Side-chain swaps in a nanobody against holo-[acyl-carrier-protein] synthase

The starting design is a nanobody modeled against a largely helical patch of holo-[acyl-carrier-protein] synthase from an unclassified gammaproteobacterium. The target sequence may be a single domain of the enzyme. All structures and binding outcomes here are predicted by computation, not measured.

Target: MIYGVGTDICKLSRIESMKSLDAFAEKILSDNEKKIFSSKDETQKIKFLGLQFAAKEAFVKALGTGFKKPMMPNQISVLRNDEGKPIIEFDESIKSFINDLGIKSSHVSLSDDGGYAVAFVILEA

Starting nanobody: QVQLVESGGGLVQAGGSLRLSCAASGYTEIVNARGWYRQAPGKERELVAGIILYIGMTYYADSVKGRFTISRDNAKNTVYLQMNSLKPEDTAVYYCAAGLSFSSDFDYWGQGTQVTVSS

Predicted starting complex, target first:
């Protein structure tokens, strides 16, 4: 059963205009995502941050709660599985919170074009 | 279900300062982003400053960097825009806005407050 759906469109120029991409990355990325981020050039960093931010915003829209304790953006990882498919993983610190909401699976799709990053998230209970 | 009320607008001489306030009420727990937009006559509404509440990151349009500062008081559920070194081109209606996320457009809007900077 669908628990919720969320979508978010992130204007990449807003990411680009931030005081520090590294400071933004530090606040929204998990440790595993920071490893991926650190390997990218400046243009790739902006796109990566836009995609990851849109995915995390779409996630909390699907959840209906927004980001607040106990859940923060850096406790969610948007990664690729062995087949290259986008997946969502949760830090241990929030797994019980997610489980207590009755969420059994999550799905994410990402795209970018024309200076925008878009994410779509479905949560199943 | 979210209401935003702006205050602090008015007439000021060039080089002066104003502080705008935006008090939020209602179901504000999921409204993670706040912003100040402005619209001058005949121009499109533009985002001049924004803040992502859960991480404290701020955004400023190039035209206001170094002159405007967005801040928050979580206890009062209020954001502020401190506007210094005001110029005639800063004359506009200023709107407080709030969104479920920091997206291209925000979901909730105040009624606007006029800021007029005289030469």
């Amino acid at each position: 059963m669908i628990y919720g759906v969320g979508t978010d469109i992130c204007k990449l120029s807003r990411i680009e205009s931030m005081k520090s991409l590294d400071a933004f990355a530090e606040k929204i990325l998990s440790d595993n995502e920071k490893k991926i981020f650190s390997s990218k050039d400046e243009t790739q960093k902006i796109k990566f941050l836009g995609l990851q931010f849109a995915a995390k915003e779409a996630f909390v829209k699907a959840l209906g709660t927004g980001f607040k304790k106990p859940m923060m953006p850096n406790q969610i990882s948007v990664l690729r599985n062995d087949e290259g498919k986008p997946i969502i993983e949760f830090d241990e610190s929030i797994k019980s919170f997610i489980n207590d909401l009755g969420i059994k699976s999550s799905h994410v799709s990402l795209s970018d074009d024309g200076g925008y990053a878009v994410a779509f998230v479905i949560l199943e209970a | 279900q979210v209401q935003l009320v702006e205050s602090g607008g008015g007439l000021v001489q060039a080089g002066g300062s104003l502080r705008l306030s935006c008090a939020a009420s209602g179901y504000t727990e999921i409204v993670n982003a706040r912003g100040w937009y402005r619209q001058a006559p005949g121009k499109e509404r533009e985002l001049v400053a924004g803040i992502i509440l859960y991480i404290g990151m701020t955004y400023y349009a190039d035209s206001v960097k170094g002159r405007f500062t967005i801040s928050r008081d979580n206890a009062k559920n209020t954001v502020y825009l401190q506007m210094n070194s005001l110029k005639p081109e800063d004359t506009a209606v200023y709107y407080c806005a709030a969104g479920l996320s920091f997206s291209s457009d925000f979901d909730y809007w105040g009624q606007g407050t006029q800021v007029t900077v005289s030469s």

Residues are numbered sequentially along each chain, not by an antibody scheme. The binder's CDR2 loop lies across the target's Phe24, Lys27, Phe53 and Phe67, while CDR3 reaches target Asp8, Arg14, Glu57 and Lys61. In CDR1, binder Glu29 pairs with target Lys68, and Ile30 rests on target Thr65. Each candidate carries swaps in the binder and is compared with the baseline, the best design up to that point.

The first candidate changes aspartate 105 to glutamate, at a CDR3 position with no lasting target contact. The predicted effect on binding is positive, and the swap is kept. Glu105 makes no lasting contact either, though binder Ile55 now reaches target Pro73. The contacts offer no direct explanation for the gain.

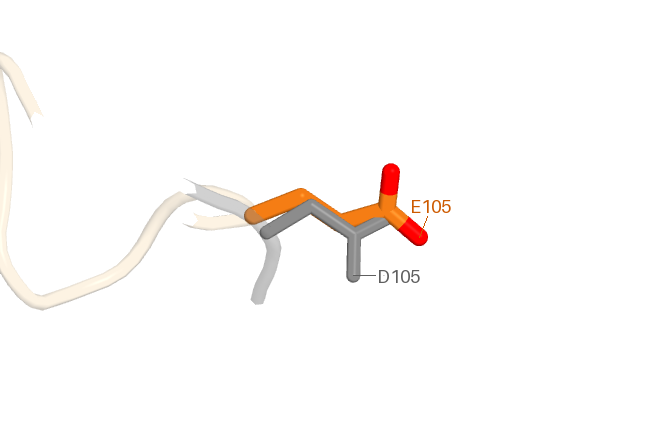
Aspartate 105 to glutamate, with the old side chain in gray, the new in orange, and no target residue (blue in other close-ups) near enough to draw. In every panel, a dashed line is a polar contact in that particular model; only those that persist from model to model count as bonds in the text.

Next come serine 101 to glutamate and serine 104 to tryptophan, both in CDR3. Ser101 hydrogen-bonds to target Asp8 and rests on Glu57, while Ser104 only grazes target Asp8, Ile9, Arg14 and Lys61. The predicted hold is far looser than the baseline's, and both swaps are dropped. No reliable pose emerges. A carboxylate beside two target acids may be repelled, or the tryptophan may lack room.

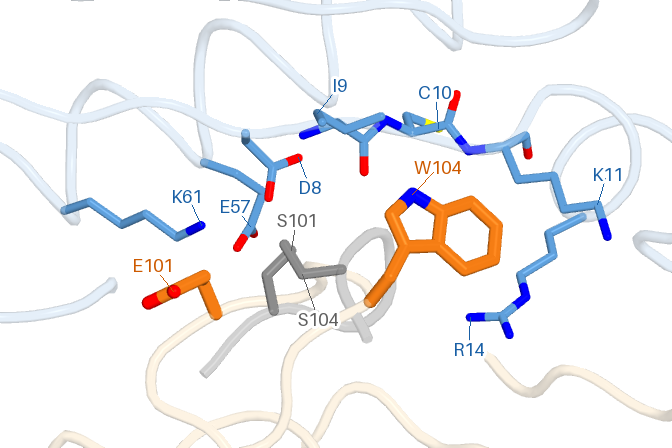
Serine 101 to glutamate and serine 104 to tryptophan, near target Asp8, Arg14, Glu57 and Lys61.

Another candidate combines tyrosine 54 to arginine, isoleucine 55 to glutamine and phenylalanine 106 to tyrosine. In CDR2, Tyr54 hydrogen-bonds to target Glu57 and lies against Phe67 and Pro73, and Ile55 contacts target Phe24, Lys27 and Pro73. Phe106, in CDR3, brushes target Arg14. This binder is predicted to engage much less tightly and is set aside. Its placement is uncertain, perhaps because polar side chains now face a mostly nonpolar patch.

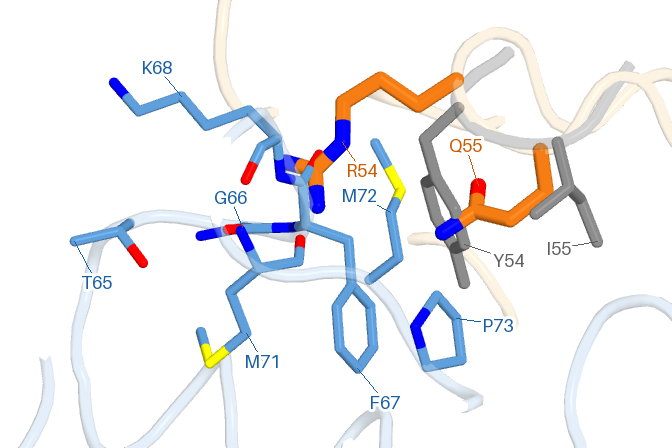
Tyrosine 54 to arginine and isoleucine 55 to glutamine, overlaid on the baseline pose near target Phe67, Met72 and Pro73.

Tyrosine 54 to arginine is then paired with asparagine 32 to aspartate. Tyr54 has the same partners, and Asn32, in CDR1, skims target Gly66 and Phe67. Modeling suggests that the pair greatly loosens binding, so the baseline stands. There is no dependable pose, and the lost ring cannot be separated from the added negative charge.

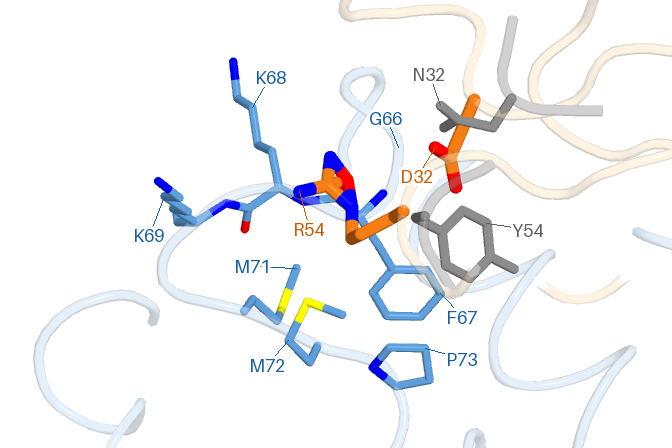
Tyrosine 54 to arginine and asparagine 32 to aspartate, near target Gly66, Phe67 and Pro73.

In CDR3, glycine 99 to glutamate comes with serine 101 to tryptophan. Gly99 has no steady partner, and Ser101 meets target Asp8 and Glu57. The computed effect on binding is positive, and both swaps carry forward. Glu99 forms a salt bridge with target Arg14, and Trp101 lies along target Lys61, Gly64, Thr65 and Gly66. The pose shifts: binder Met57 and Thr58 reach target Lys19, and Tyr59 hydrogen-bonds to target Arg14. Binder Glu29 and Ile30 lose their contacts, and Phe102 loses a backbone bond to target Arg14. The charge pair and the broad ring plausibly outweigh these losses.

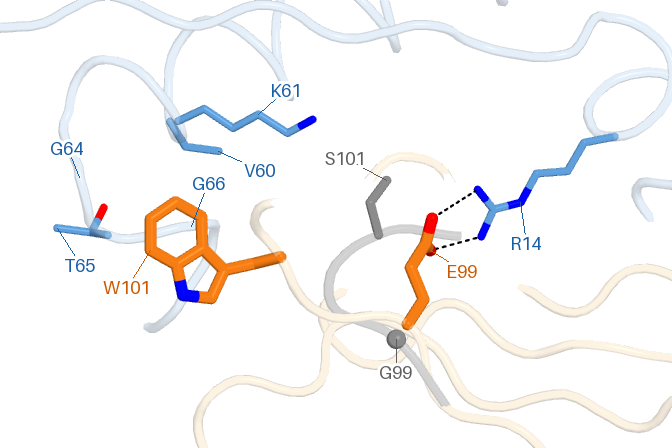
Serine 101 to tryptophan and glycine 99 to glutamate, with the old binder overlaid on the new pose, near target Arg14, Lys61 and Thr65.

Tyrosine 59 to isoleucine is tried alone. This CDR2 tyrosine hydrogen-bonds to target Arg14 and nestles against Arg14, Ser17 and Met18. The modeled hold is far looser than the baseline's, and the tyrosine stays. The variant cannot be placed with confidence. Isoleucine has neither the flat ring nor the hydroxyl, and either could be what this site needs.

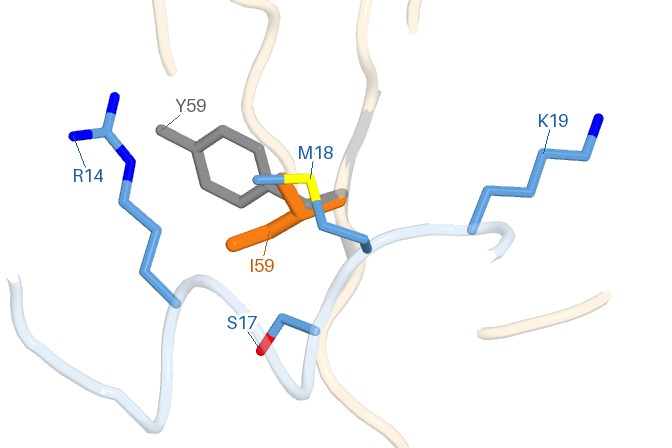
Tyrosine 59 to isoleucine, overlaid on the baseline pose beside target Arg14, Ser17 and Met18.

The following candidate has asparagine 32 to lysine and methionine 57 to isoleucine. In the current pose Asn32 hydrogen-bonds to target Glu57, and Met57, in CDR2, spreads over target Met18, Lys19, Ser20, Ala23, Phe24 and Lys27. This binder is expected to engage more tightly and becomes the baseline. Lys32 forms salt bridges with target Asp8 and Glu57, despite the like charge of target Lys61 nearby. Ile57 keeps target Met18, Ala23, Phe24 and Lys27, while binder Trp101 moves from target Gly64 and Thr65 toward Glu57 and Val60. Matching the acidic patch is an appealing explanation, but the compact isoleucine may also contribute.

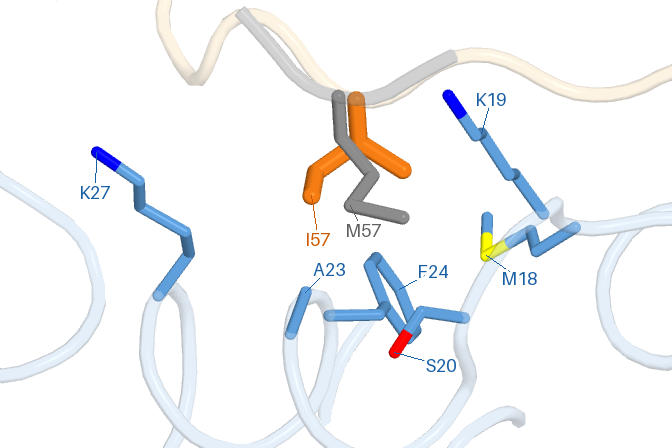
Methionine 57 to isoleucine, among target Met18, Ala23, Phe24 and Lys27.

Tyrosine 54 to arginine returns with phenylalanine 102 to asparagine. Tyr54 still meets target Glu57, Phe67 and Pro73, and Phe102, in CDR3, covers target Lys61, Gly64 and Thr65. The model suggests looser binding, and neither swap is kept. Arg54 runs along target Phe67, Lys68, Lys69 and Met72 and bonds to the Met71 backbone, but the bond to Glu57 is gone. Asn102 only grazes target Lys61. The new contacts apparently fail to make up for the aromatic rings.

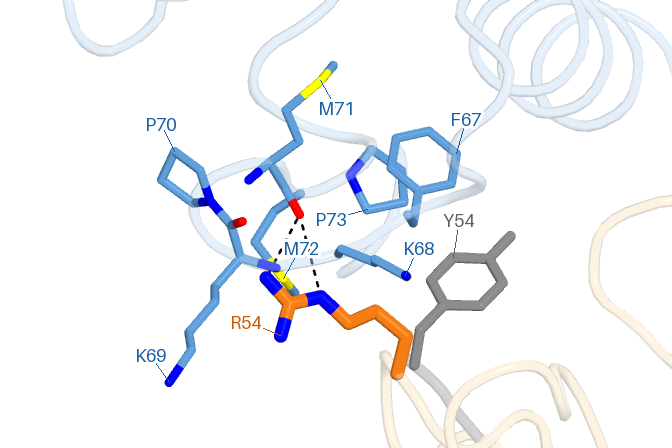
Tyrosine 54 to arginine, beside target Phe67, Lys68, Lys69, Met71 and Met72.

Tyrosine 54 to valine is tested with isoleucine 57 to leucine. Tyr54 bonds to target Glu57 beside Phe67, and Ile57 sits among target Met18, Ala23, Phe24 and Lys27. The predicted effect is strongly negative, and the baseline remains. No trustworthy pose results. Valine is probably too short to stand in for tyrosine, though leucine's different branching could matter too.

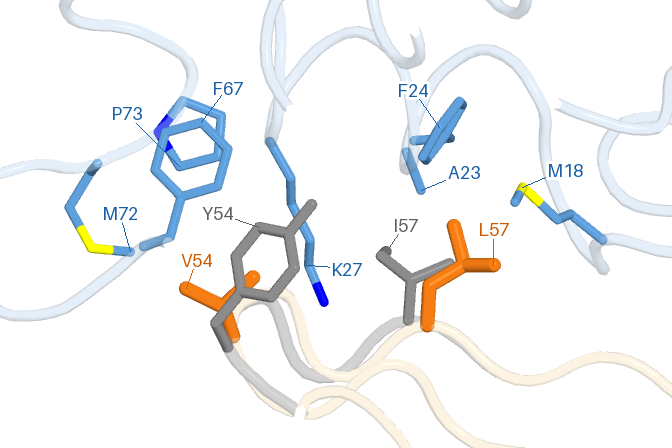
Isoleucine 57 to leucine and tyrosine 54 to valine, near target Phe24, Lys27, Phe67 and Pro73.

Glutamate 99 to serine accompanies tryptophan 101 to phenylalanine. Glu99 pairs with target Arg14, and Trp101 touches target Glu57, Val60, Gly66 and Phe67. The computed hold is much looser than the baseline's, so both are discarded. Ser99 finds no steady partner, and Phe101 reaches only target Thr65 and Gly66. Binder Lys32 also loses target Asp8, and Tyr59 its bond to target Arg14, suggesting that these interactions support one another.

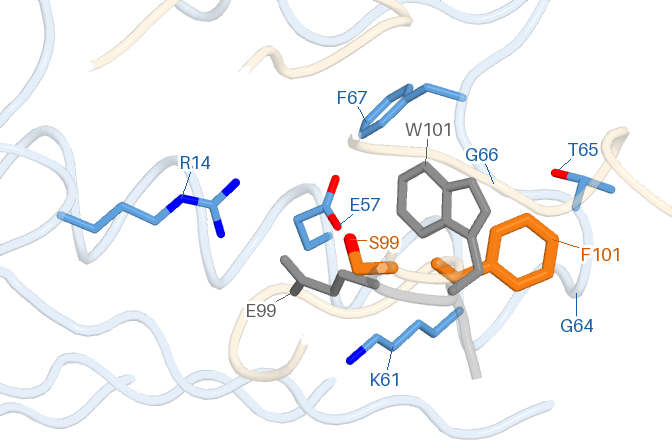
Tryptophan 101 to phenylalanine and glutamate 99 to serine, near target Arg14, Glu57, Thr65 and Gly66.

The next set is isoleucine 55 to leucine, tryptophan 101 to lysine and phenylalanine 102 to isoleucine. Ile55 contacts target Phe24, Lys27 and Pro73, while the two rings cover the target from Glu57 to Phe67. This binder is predicted to engage less tightly and is not kept. Leu55 retains target Phe24 and Pro73, adds Ile28 and makes a backbone bond to Lys27. Lys101 touches only target Gly66, Ile102 loses target Lys61, and binder Lys32 lets go of target Asp8. Thinner CDR3 packing seems the likelier cause.

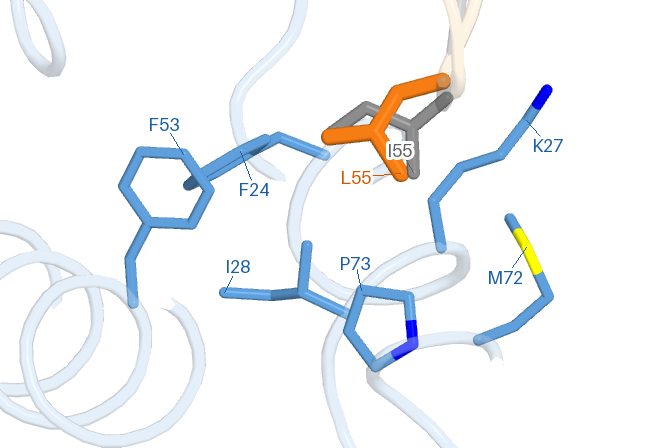
Isoleucine 55 to leucine, among target Phe24, Lys27, Ile28 and Pro73.

A further candidate joins tyrosine 54 to phenylalanine, isoleucine 55 to valine and glutamate 99 to arginine. The old residues supply the bond to target Glu57, packing on Phe24 and Pro73, and the salt bridge with Arg14. Modeling suggests far looser binding, and the baseline holds. The pose is unresolved. Facing target Arg14 with another arginine could be enough, but a hydroxyl and some nonpolar bulk disappear as well.

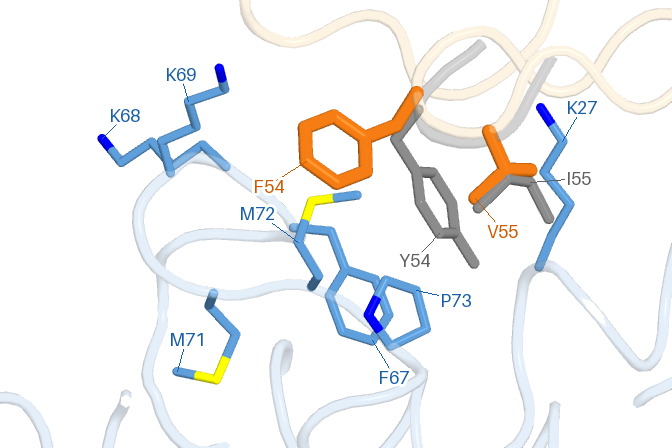
Tyrosine 54 to phenylalanine and isoleucine 55 to valine, near target Lys27, Phe67 and Pro73.

Tyrosine 54 to histidine comes with isoleucine 57 to arginine, changing the residues that lie against target Phe67 and Phe24 respectively. The expected effect on binding is strongly negative, and both are dropped. No convincing pose appears. Histidine has less reach than tyrosine, and arginine may be unwelcome on a nonpolar patch beside target Lys27.

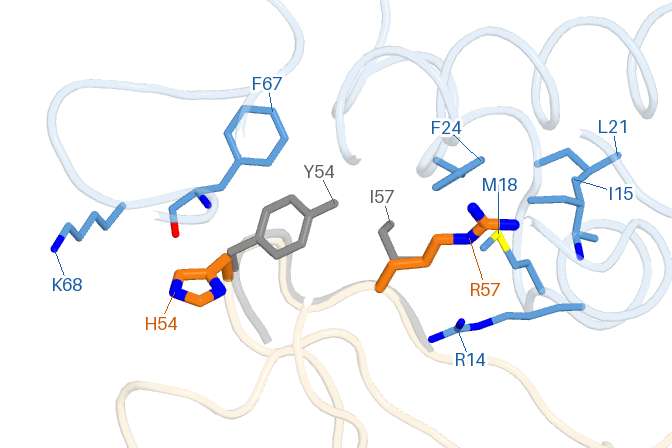
Tyrosine 54 to histidine and isoleucine 57 to arginine, overlaid on the baseline pose near target Met18, Phe24 and Phe67.

Glycine 56 to aspartate, threonine 58 to aspartate and phenylalanine 106 to lysine arrive together. Only Thr58, in CDR2, has a steady contact, a backbone-to-backbone hydrogen bond with target Lys19. The predicted hold is firmer, and this becomes the baseline. Asp58 keeps that bond and also rests against target Lys19, Asp56 brushes target Lys27, and Lys106 has no steady partner. Binder Ile55 regains a backbone bond to target Lys27. Negative charge near these lysines may help, although no salt bridge appears and no swap is isolated.

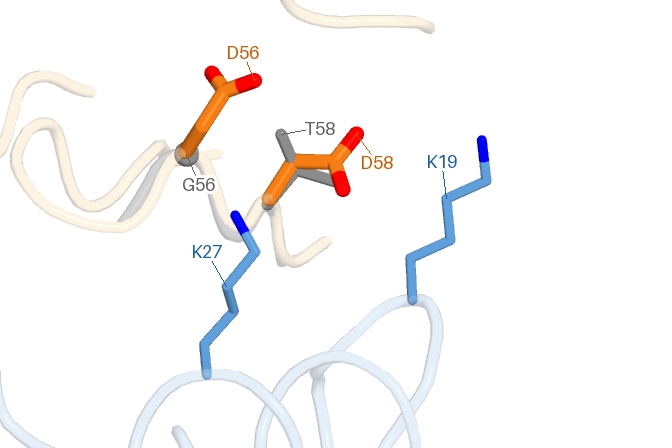
Threonine 58 to aspartate and glycine 56 to aspartate, beside target Lys19 and Lys27.

Within CDR2, isoleucine 55 to valine is combined with isoleucine 57 to proline and tyrosine 59 to phenylalanine. Both isoleucines lean on target Phe24 and Lys27, and Tyr59 bonds to target Arg14. This binder is predicted to engage far less tightly and is set aside. Without a reliable pose, reduced packing, a proline-strained loop and the missing hydroxyl all remain possible causes.

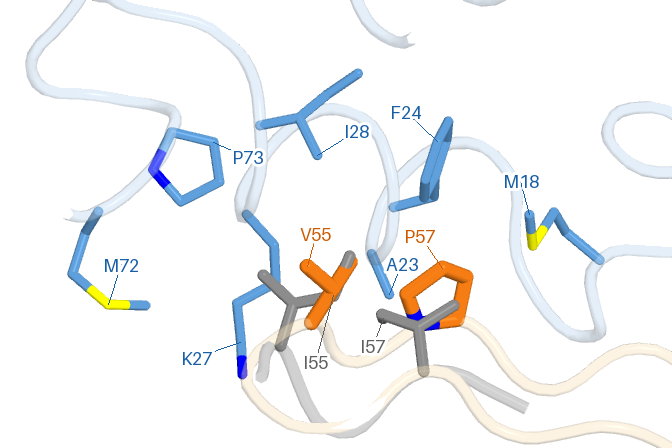
Isoleucine 55 to valine and isoleucine 57 to proline, overlaid on the baseline pose near target Ala23, Phe24 and Lys27.

The best design overall carries Lys32, Asp56, Ile57, Asp58, Glu99, Trp101, Glu105 and Lys106. It is predicted to bind far better than the starting nanobody, with a confidently modeled interface.

Final nanobody: QVQLVESGGGLVQAGGSLRLSCAASGYTEIVKARGWYRQAPGKERELVAGIILYIDIDYYADSVKGRFTISRDNAKNTVYLQMNSLKPEDTAVYYCAAELWFSSEKDYWGQGTQVTVSS

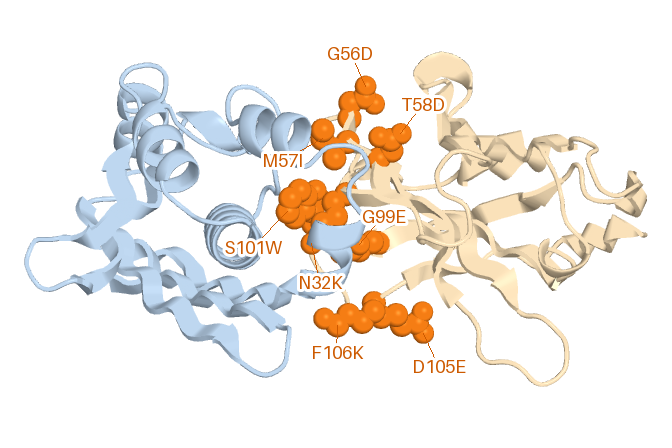
The final complex, with the target in pale blue, the binder in pale orange and side chains that differ from the start as orange spheres.

The predictions favor a binder that matches this target's charges and covers the surface between them. That means lysine at binder position 32 for target Asp8 and Glu57, and glutamate at 99 for target Arg14. Tyrosines at binder positions 54 and 59 combine ring packing with hydrogen bonds to target Glu57 and Arg14 respectively. Isoleucines at 55 and 57 suit the patch around target Phe24, and Trp101 and Phe102 cover the target from Val60 to Phe67. Aspartates at 56 and 58 fit beside target Lys27 and Lys19, while the backbone at binder positions 58 and 60 bonds to target Lys19 and Ser17.

The predictions disfavor replacing either tyrosine, shrinking the CDR3 rings, removing or reversing the charge at 99, and putting polar residues or proline in place of the two CDR2 isoleucines. Of these cautions, only the one for Tyr59 rests on a single swap, and the others are inferred from swaps made together.